# Minibinder mutations against a 4'-phosphopantetheinyl transferase domain

The target was a 4'-phosphopantetheinyl transferase domain-containing protein from unclassified Candidatus Omnitrophota.

Target sequence: MISNGVDLIELKKAKNIYRAHKRCLDSFFSLQEIAYIQKSRNAHERFAILLAAKESVFKAVCRLETGLSVFKDIEVVLERGNYFSVKFSGLSKKPKVAFSIIKNKKYVVVQCVGT

Starting minibinder: MSEESREIAELLERLLENLRRQYPHGRFRAFHPRRGRFVEPSEVRSPEEISDELKIVPEGEDPEAVARSARRARLR

Predicted complex (target, then binder):
């Protein structure tokens, strides 16, 4: 079975969301994810990418009745070769996922496909 | 068609193209639940349609079943 999820975030809105949650990122993101976000001069863009990635994964796997409940249960990992993978917390069966990321000056779109 | 609508249509076109390239046998299409039909990227009018409404459905899947089973997280 192929499942997928898509999310789109306007970068202007992502910047506002990032500023509003900057002091409590650990409620939503792992330490590795926070480091990835904060090492960039454009932290809000990395924040937007990871937020859209987590949302797309959540949409893709919600059909599986996996007990997934919070964004922290999904860790987005930057792999060698500049692609993302995921780690799941508390899941007994872990779908393989692949991402496609499209960005321009206004928007980030992330698509997740699970098999 | 407005400039924003054109930009959004291009993003959806690129998304579908990338998906079809990676999974050519899937033949993915965008289903609009409120319209009850598949739509072309040129028919999308807002970014919220991509994020909140459209379902990307592989050929052979029931689009209504995909729409019913894929619930949106209410985390934001």
């Amino acid at each position: 079975m192929i499942s997928n999820g898509v999310d789109l975030i306007e970068l202007k809105k992502a910047k506002n969301i990032y500023r509003a949650h900057k002091r409590c990122l650990d409620s939503f993101f792992s330490l590795q994810e926070i480091a990835y976000i904060q090492k960039s001069r454009n932290a809000h863009e990395r924040f937007a990418i990871l937020l859209a990635a987590k949302e797309s994964v959540f949409k893709a796997v919600c059909r599986l009745e996996t007990g997934l409940s919070v964004f922290k249960d999904i860790e987005v990992v930057l792999e060698r070769g500049n692609y993302f993978s995921v780690k799941f917390s508390g899941l007994s069966k872990k779908p393989k996922v692949a991402f496609s990321i499209i960005k321009n000056k206004k928007y980030v779109v992330v698509q997740c496909v699970g098999t | 068609m407005s400039e924003e609508s054109r930009e959004i249509a291009e993003l959806l076109e690129r998304l579908l193209e990338n998906l079809r390239r990676q999974y050519p046998h899937g033949r993915f299409r965008a289903f609009h639940p409120r319209r009850g039909r598949f739509v072309e990227p040129s028919e999308v009018r807002s970014p919220e349609e991509i994020s909140d409404e459209l379902k990307i459905v592989p050929e052979g899947e029931d689009p209504e079943a995909v729409a019913r089973s894929a619930r949106r997280a209410r985390l934001r």

Every structure and binding outcome here was computed, and nothing was measured.

## S69A

Mutant S69A showed a loss in predicted affinity, so the starting design remained the reference, the best design so far. In binder helix 3, serine had rested against target R63, whereas alanine made no steady contact. Binder R76 also lost target D7 and I9, while binder S51 gained D7, so the cause may not have been local.

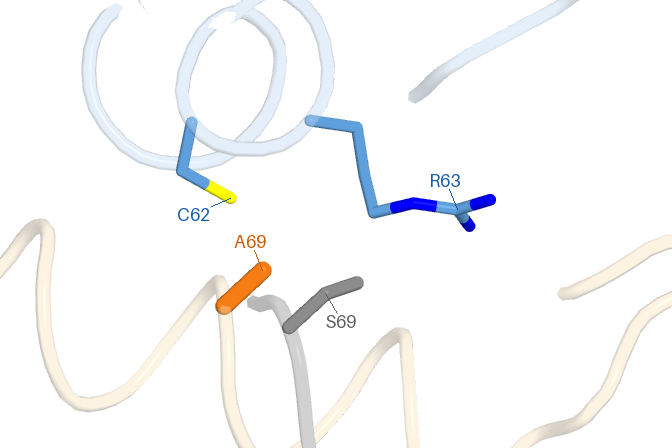
S69A near target C62 and R63, with the old side chain in gray, the new one in orange and target residues in blue. Dashes in these pictures mark polar contacts in a single prediction; the text counts only contacts that most of the models share.

## I8L

All told, I8L was predicted to bind more strongly, and it became the reference. Both side chains lay against target Y107 from helix 1, but leucine, which branches farther from the backbone, may have fitted the ring better. Elsewhere, binder Y23 reached target I2 and binder E61 formed a salt bridge with target R63, although binder N18 lost its hydrogen bond to target S100.

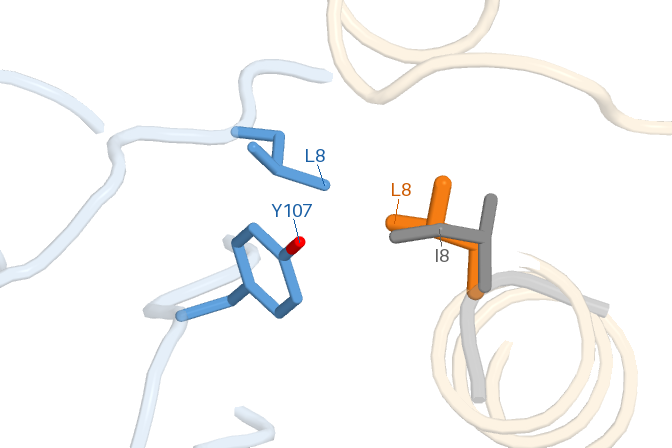
I8L beside target L8 and Y107.

## A70Q

A70Q, in helix 3, favored binding in the model and was kept. Alanine had only grazed target C62. Glutamine extended along target K59 and C62 and hydrogen-bonded to the backbone of target N4, suggesting that its length and amide tip both suited this site.

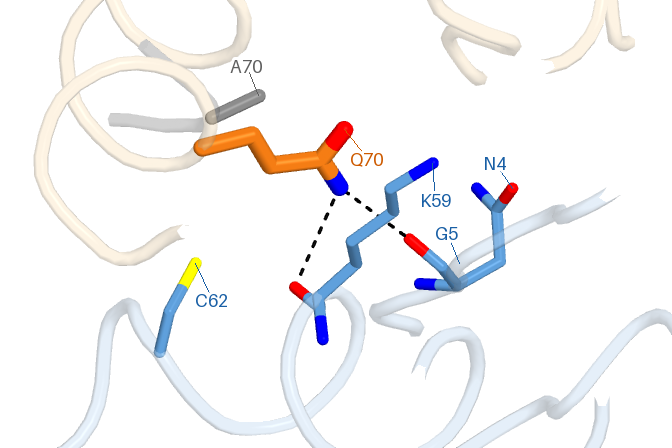
A70Q among target N4, G5, K59 and C62.

## S5E

The thing to know about S5E is that it left the predicted interaction about the same. Neither residue at this helix 1 position contacted the target steadily, so the new charge had no evident partner. The reference kept serine.

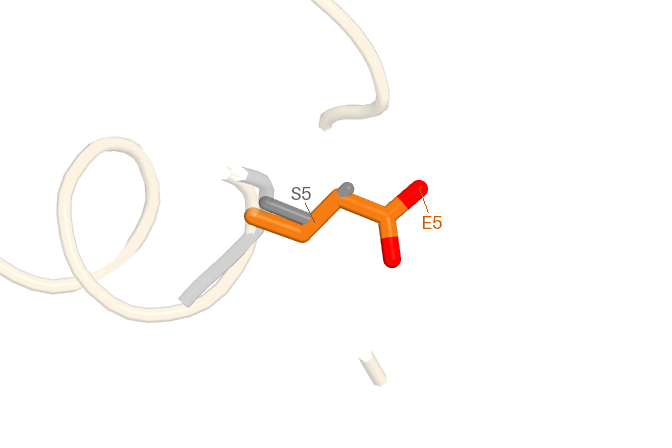
S5E, with no target residue close enough to draw.

## R76K

If tested, R76K would be expected to come out level with the reference, and it was not adopted. At the binder's C-terminus, arginine had only brushed target E55 and lysine only brushed target F71, so little was apparently at stake.

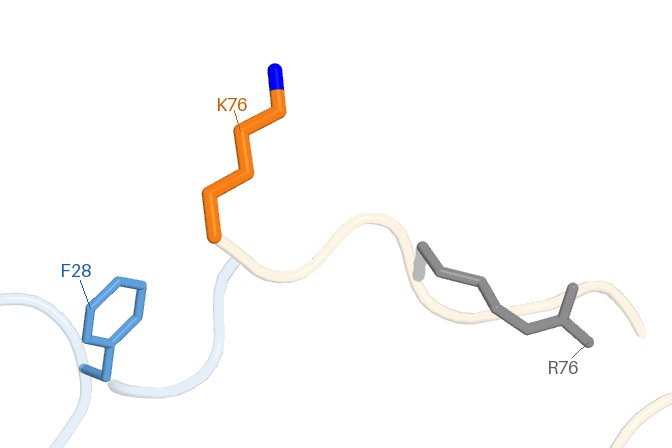
R76K near target F28, with the old binder laid onto the new pose.

## L11I

Mutant L11I gave a gain in computed affinity and became the reference. This helix 1 position kept its hydrophobic contacts with target Y107 and V109 but lost I102. The benefit may have come through its neighbors: binder L15 gained contact with target V109 and a backbone hydrogen bond to target Q111, and binder N18 also bonded to Q111, although binder L19 let go of it.

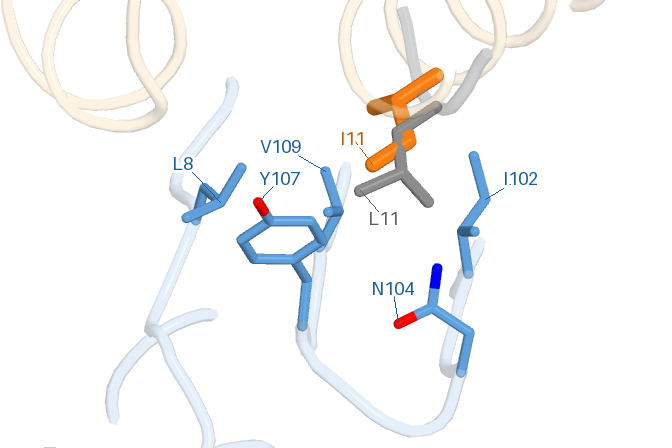
L11I among target L8, I102, N104, Y107 and V109.

## R14E+S69A+Q70Y

Taken together, R14E+S69A+Q70Y was predicted to bind more weakly and was dropped. Binder E14 still met target I102, and binder A69 still met target R63. Tyrosine traded glutamine's hydrogen bond to the target N4 backbone for one to target E55, which also paired with binder R74. Meanwhile, binder L75 lost target F71, and binder R76 lost target D7 and I9. The bulky ring may have displaced this tail, but the effects of the three mutations could not be separated.

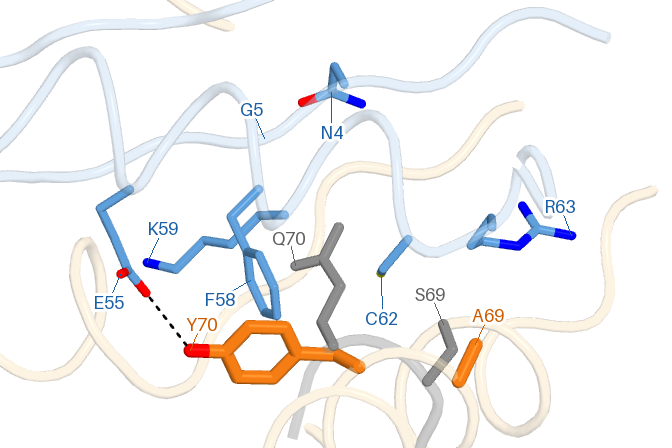
Q70Y and S69A near target N4, E55, K59, C62 and R63.

## G26S+L54I+S69A

G26S+L54I+S69A favored predicted binding, and all three mutations entered the reference. In the binder's loops, S26 made glancing contact with target I2, where glycine had made no steady contact, and position 54 stayed off the target. Binder A69 remained against target R63. These small differences did not explain the gain. S69A had been unfavorable alone in the starting design, so its effect was either outweighed or dependent on the surrounding sequence.

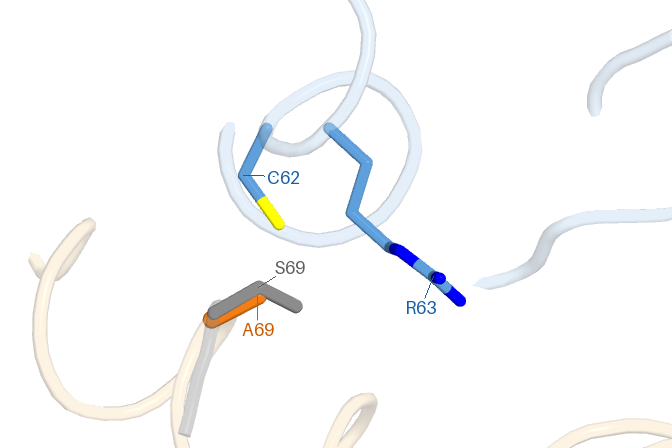
S69A beside target C62 and R63.

## E7Q

The main point about E7Q is that it hardly altered the modelled binding strength, and it was not kept. Neutralizing this helix 1 glutamate removed a salt bridge with target K106, leaving faint contacts with target N104, K106 and Y107. Binder I11 also lost a contact with target I102. The ion pair seemed dispensable, as those exposed to water often are.

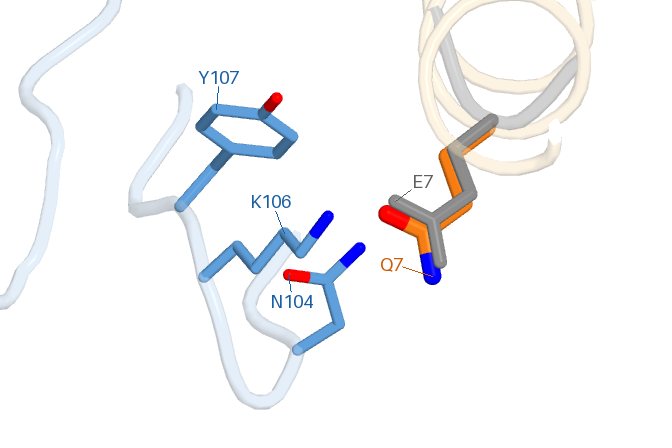
E7Q near target N104, K106 and Y107.

## E4I

In a test, E4I would be expected to match the reference, which stayed unchanged. Glutamate, early in helix 1, had hydrogen-bonded to target Y107, whereas isoleucine only skimmed target K106 and Y107. That bond apparently added little net benefit.

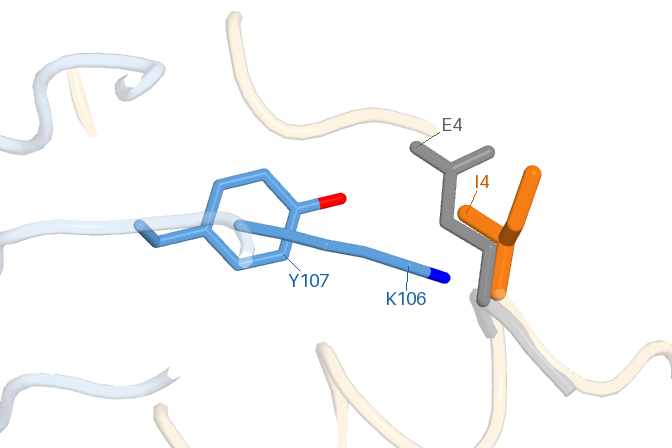
E4I beside target K106 and Y107.

## L15S

Mutant L15S suffered a large loss in predicted affinity and was discarded. From helix 1, leucine had nestled among target V6, I102, V109 and Q111. Serine retained only the backbone hydrogen bond to Q111. Being small and polar, it probably left this largely hydrophobic patch unfilled.

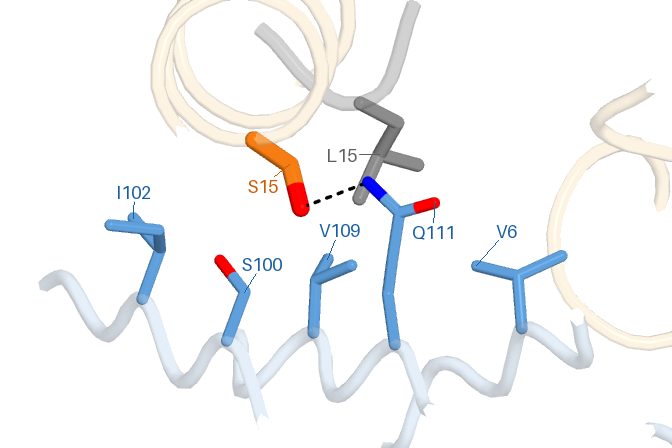
L15S among target V6, S100, I102, V109 and Q111.

## I50W

Overall, I50W bound more weakly in the prediction and was set aside. Isoleucine in helix 2 had touched target L8, and tryptophan reached target V6 and V109 as well. However, binder L15 lost those same two residues and its backbone hydrogen bond to target Q111. The large ring seemed to crowd out a well-placed leucine, a cost that new contacts from binder L19 and S51 did not offset.

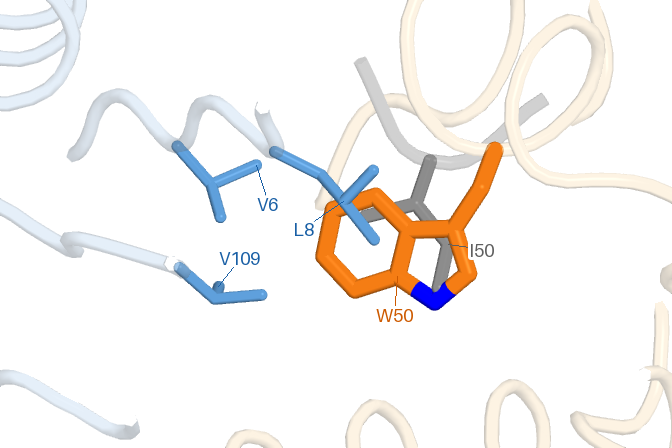
I50W against target V6, L8 and V109.

## E48D

E48D, in helix 2, had a neutral influence on computed binding and was not retained. The shorter aspartate lost the salt bridge to target K13 while staying near the like charge of target E10. This ion pair also appeared to matter little.

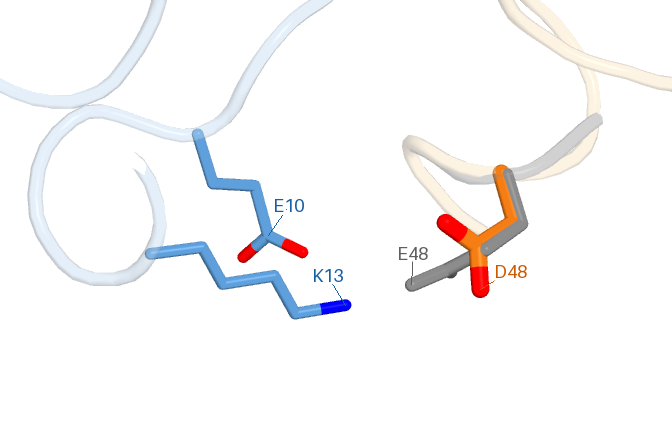
E48D near target E10 and K13.

## S51Y+E61L+L75N

The thing to know about S51Y+E61L+L75N is that it greatly weakened the predicted interaction, so the reference stood. In the binder's tail, L75 had sat among target K54, E55, F58, V70 and F71, while asparagine held no steady contact. Loop mutation E61L removed the salt bridge to target R63. In helix 2, Y51 preserved serine's contacts and added target D7. Losing the leucine's hydrophobic fit was a plausible cause, though no mutant isolated it, and binder I11, N18 and P47 lost contacts too.

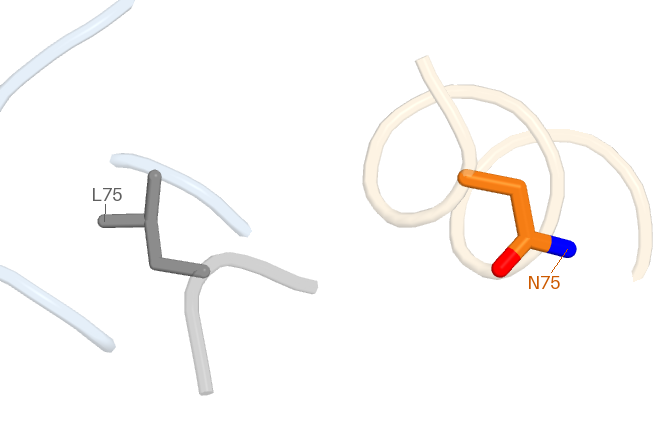
L75N, with the old binder laid onto the new pose and no target residue close enough to draw.

## R76N

If tested, R76N would be expected to finish level with the reference, so arginine stayed. By this stage it formed a salt bridge with target D7, lay against target I9, L51 and F71, and made a backbone hydrogen bond to target E55. Asparagine instead made backbone-to-backbone hydrogen bonds with target S69 and F71, and binder L75 gained target S69. The tail may have found a comparable alternative fit.

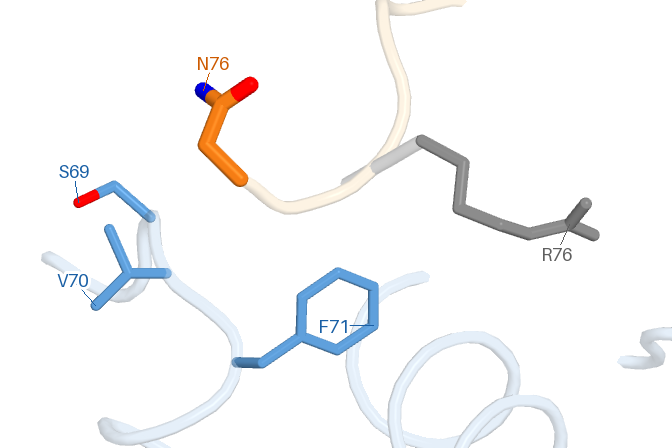
R76N near target S69, V70 and F71, with the old binder laid onto the new pose.

## L8M+Q70R+L75F

Mutant L8M+Q70R+L75F showed a loss in modelled affinity and was not carried forward. Methionine kept target Y107 and added target L8, but binder I11 lost target I102 and Y107. Arginine gave up target K59 and the bond to the target N4 backbone, merely grazing target C62. Phenylalanine met target F28 and F71 but left the rest of leucine's site. Any of these changes could have contributed.

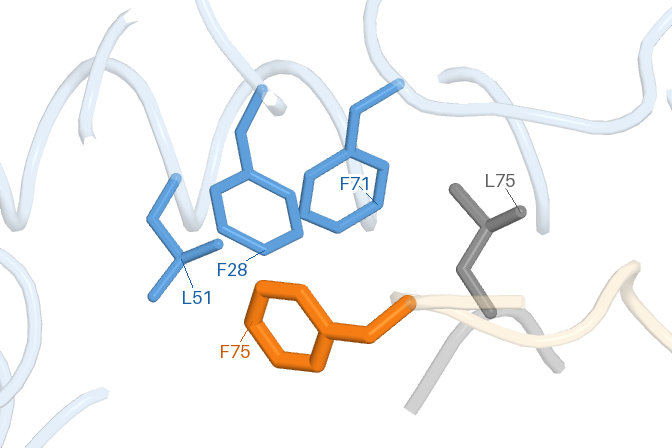
L75F near target F28, L51 and F71, with the old binder laid onto the new pose.

## S26V

All told, S26V was predicted to bind about as well as the reference, which kept serine. Valine turned this loop's light touch on target I2 into a fuller hydrophobic contact, apparently too minor a change to matter.

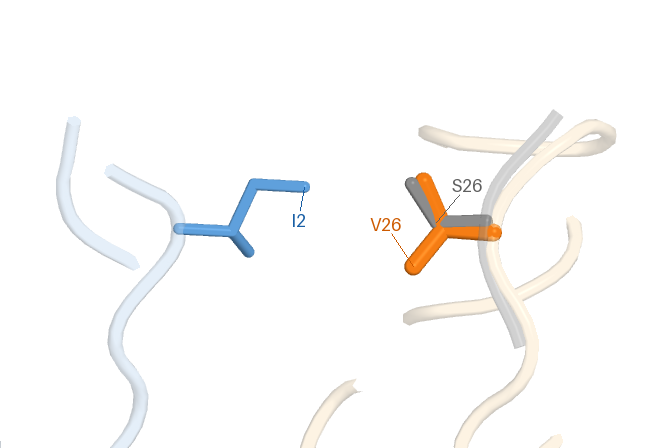
S26V beside target I2.

## I56N

I56N, in binder strand 3, strongly disfavored predicted binding and was rejected. Isoleucine had made a backbone hydrogen bond to target N4, but the mutant could not be placed reliably on the target. Asparagine has the same backbone groups, so that contact alone did not explain the result. A hydrophobic, β-branched side chain may have been needed to hold the strand in shape.

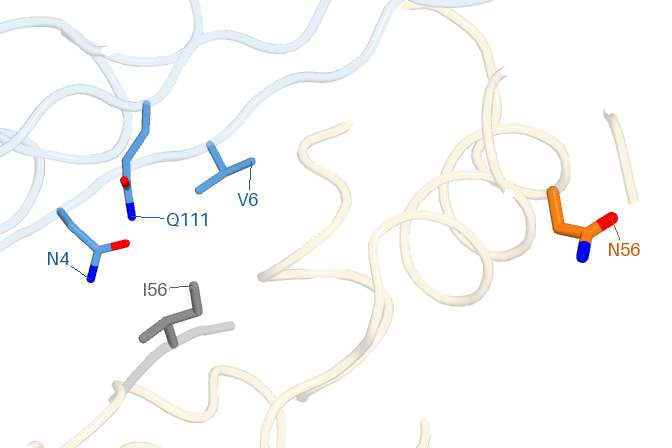
I56N near target N4, V6 and Q111, with the mutant laid onto the earlier design's pose.

## I8L+L11I+G26S+L54I+S69A+A70Q

The best design overall carried these six mutations. It was predicted to bind far better than the starting design, with a confidently modelled interface.

Final sequence: MSEESRELAEILERLLENLRRQYPHSRFRAFHPRRGRFVEPSEVRSPEEISDEIKIVPEGEDPEAVARAQRRARLR

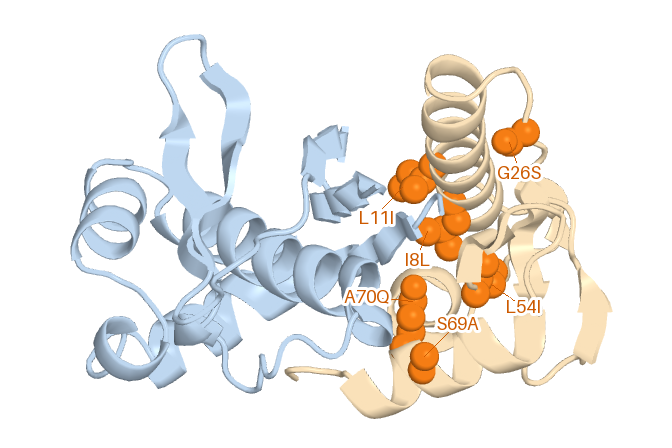
The final complex, with the target in pale blue, the binder in pale orange and side chains that differ from the start as orange spheres.

The predictions favored medium-sized aliphatic side chains against the target's strands: binder L8 on target Y107, binder I11 and L15 around target I102 and V109, and binder I50 on target L8. They also favored isoleucine at binder position 56 and glutamine at 70, both hydrogen-bonded to target N4. Leucine at binder position 75 appeared to suit the site around target F58 and F71, although that evidence came only from combined mutants.

Binder positions 4, 5, 7, 26, 48 and 76 tolerated the single substitutions tried, even when salt bridges were lost. The changes to avoid, by these predictions, were small polar residues at 15, 56 and probably 75, a bulky ring at 50 that competed with binder L15, and possibly larger residues at 70 that gave up the bond to the target's backbone.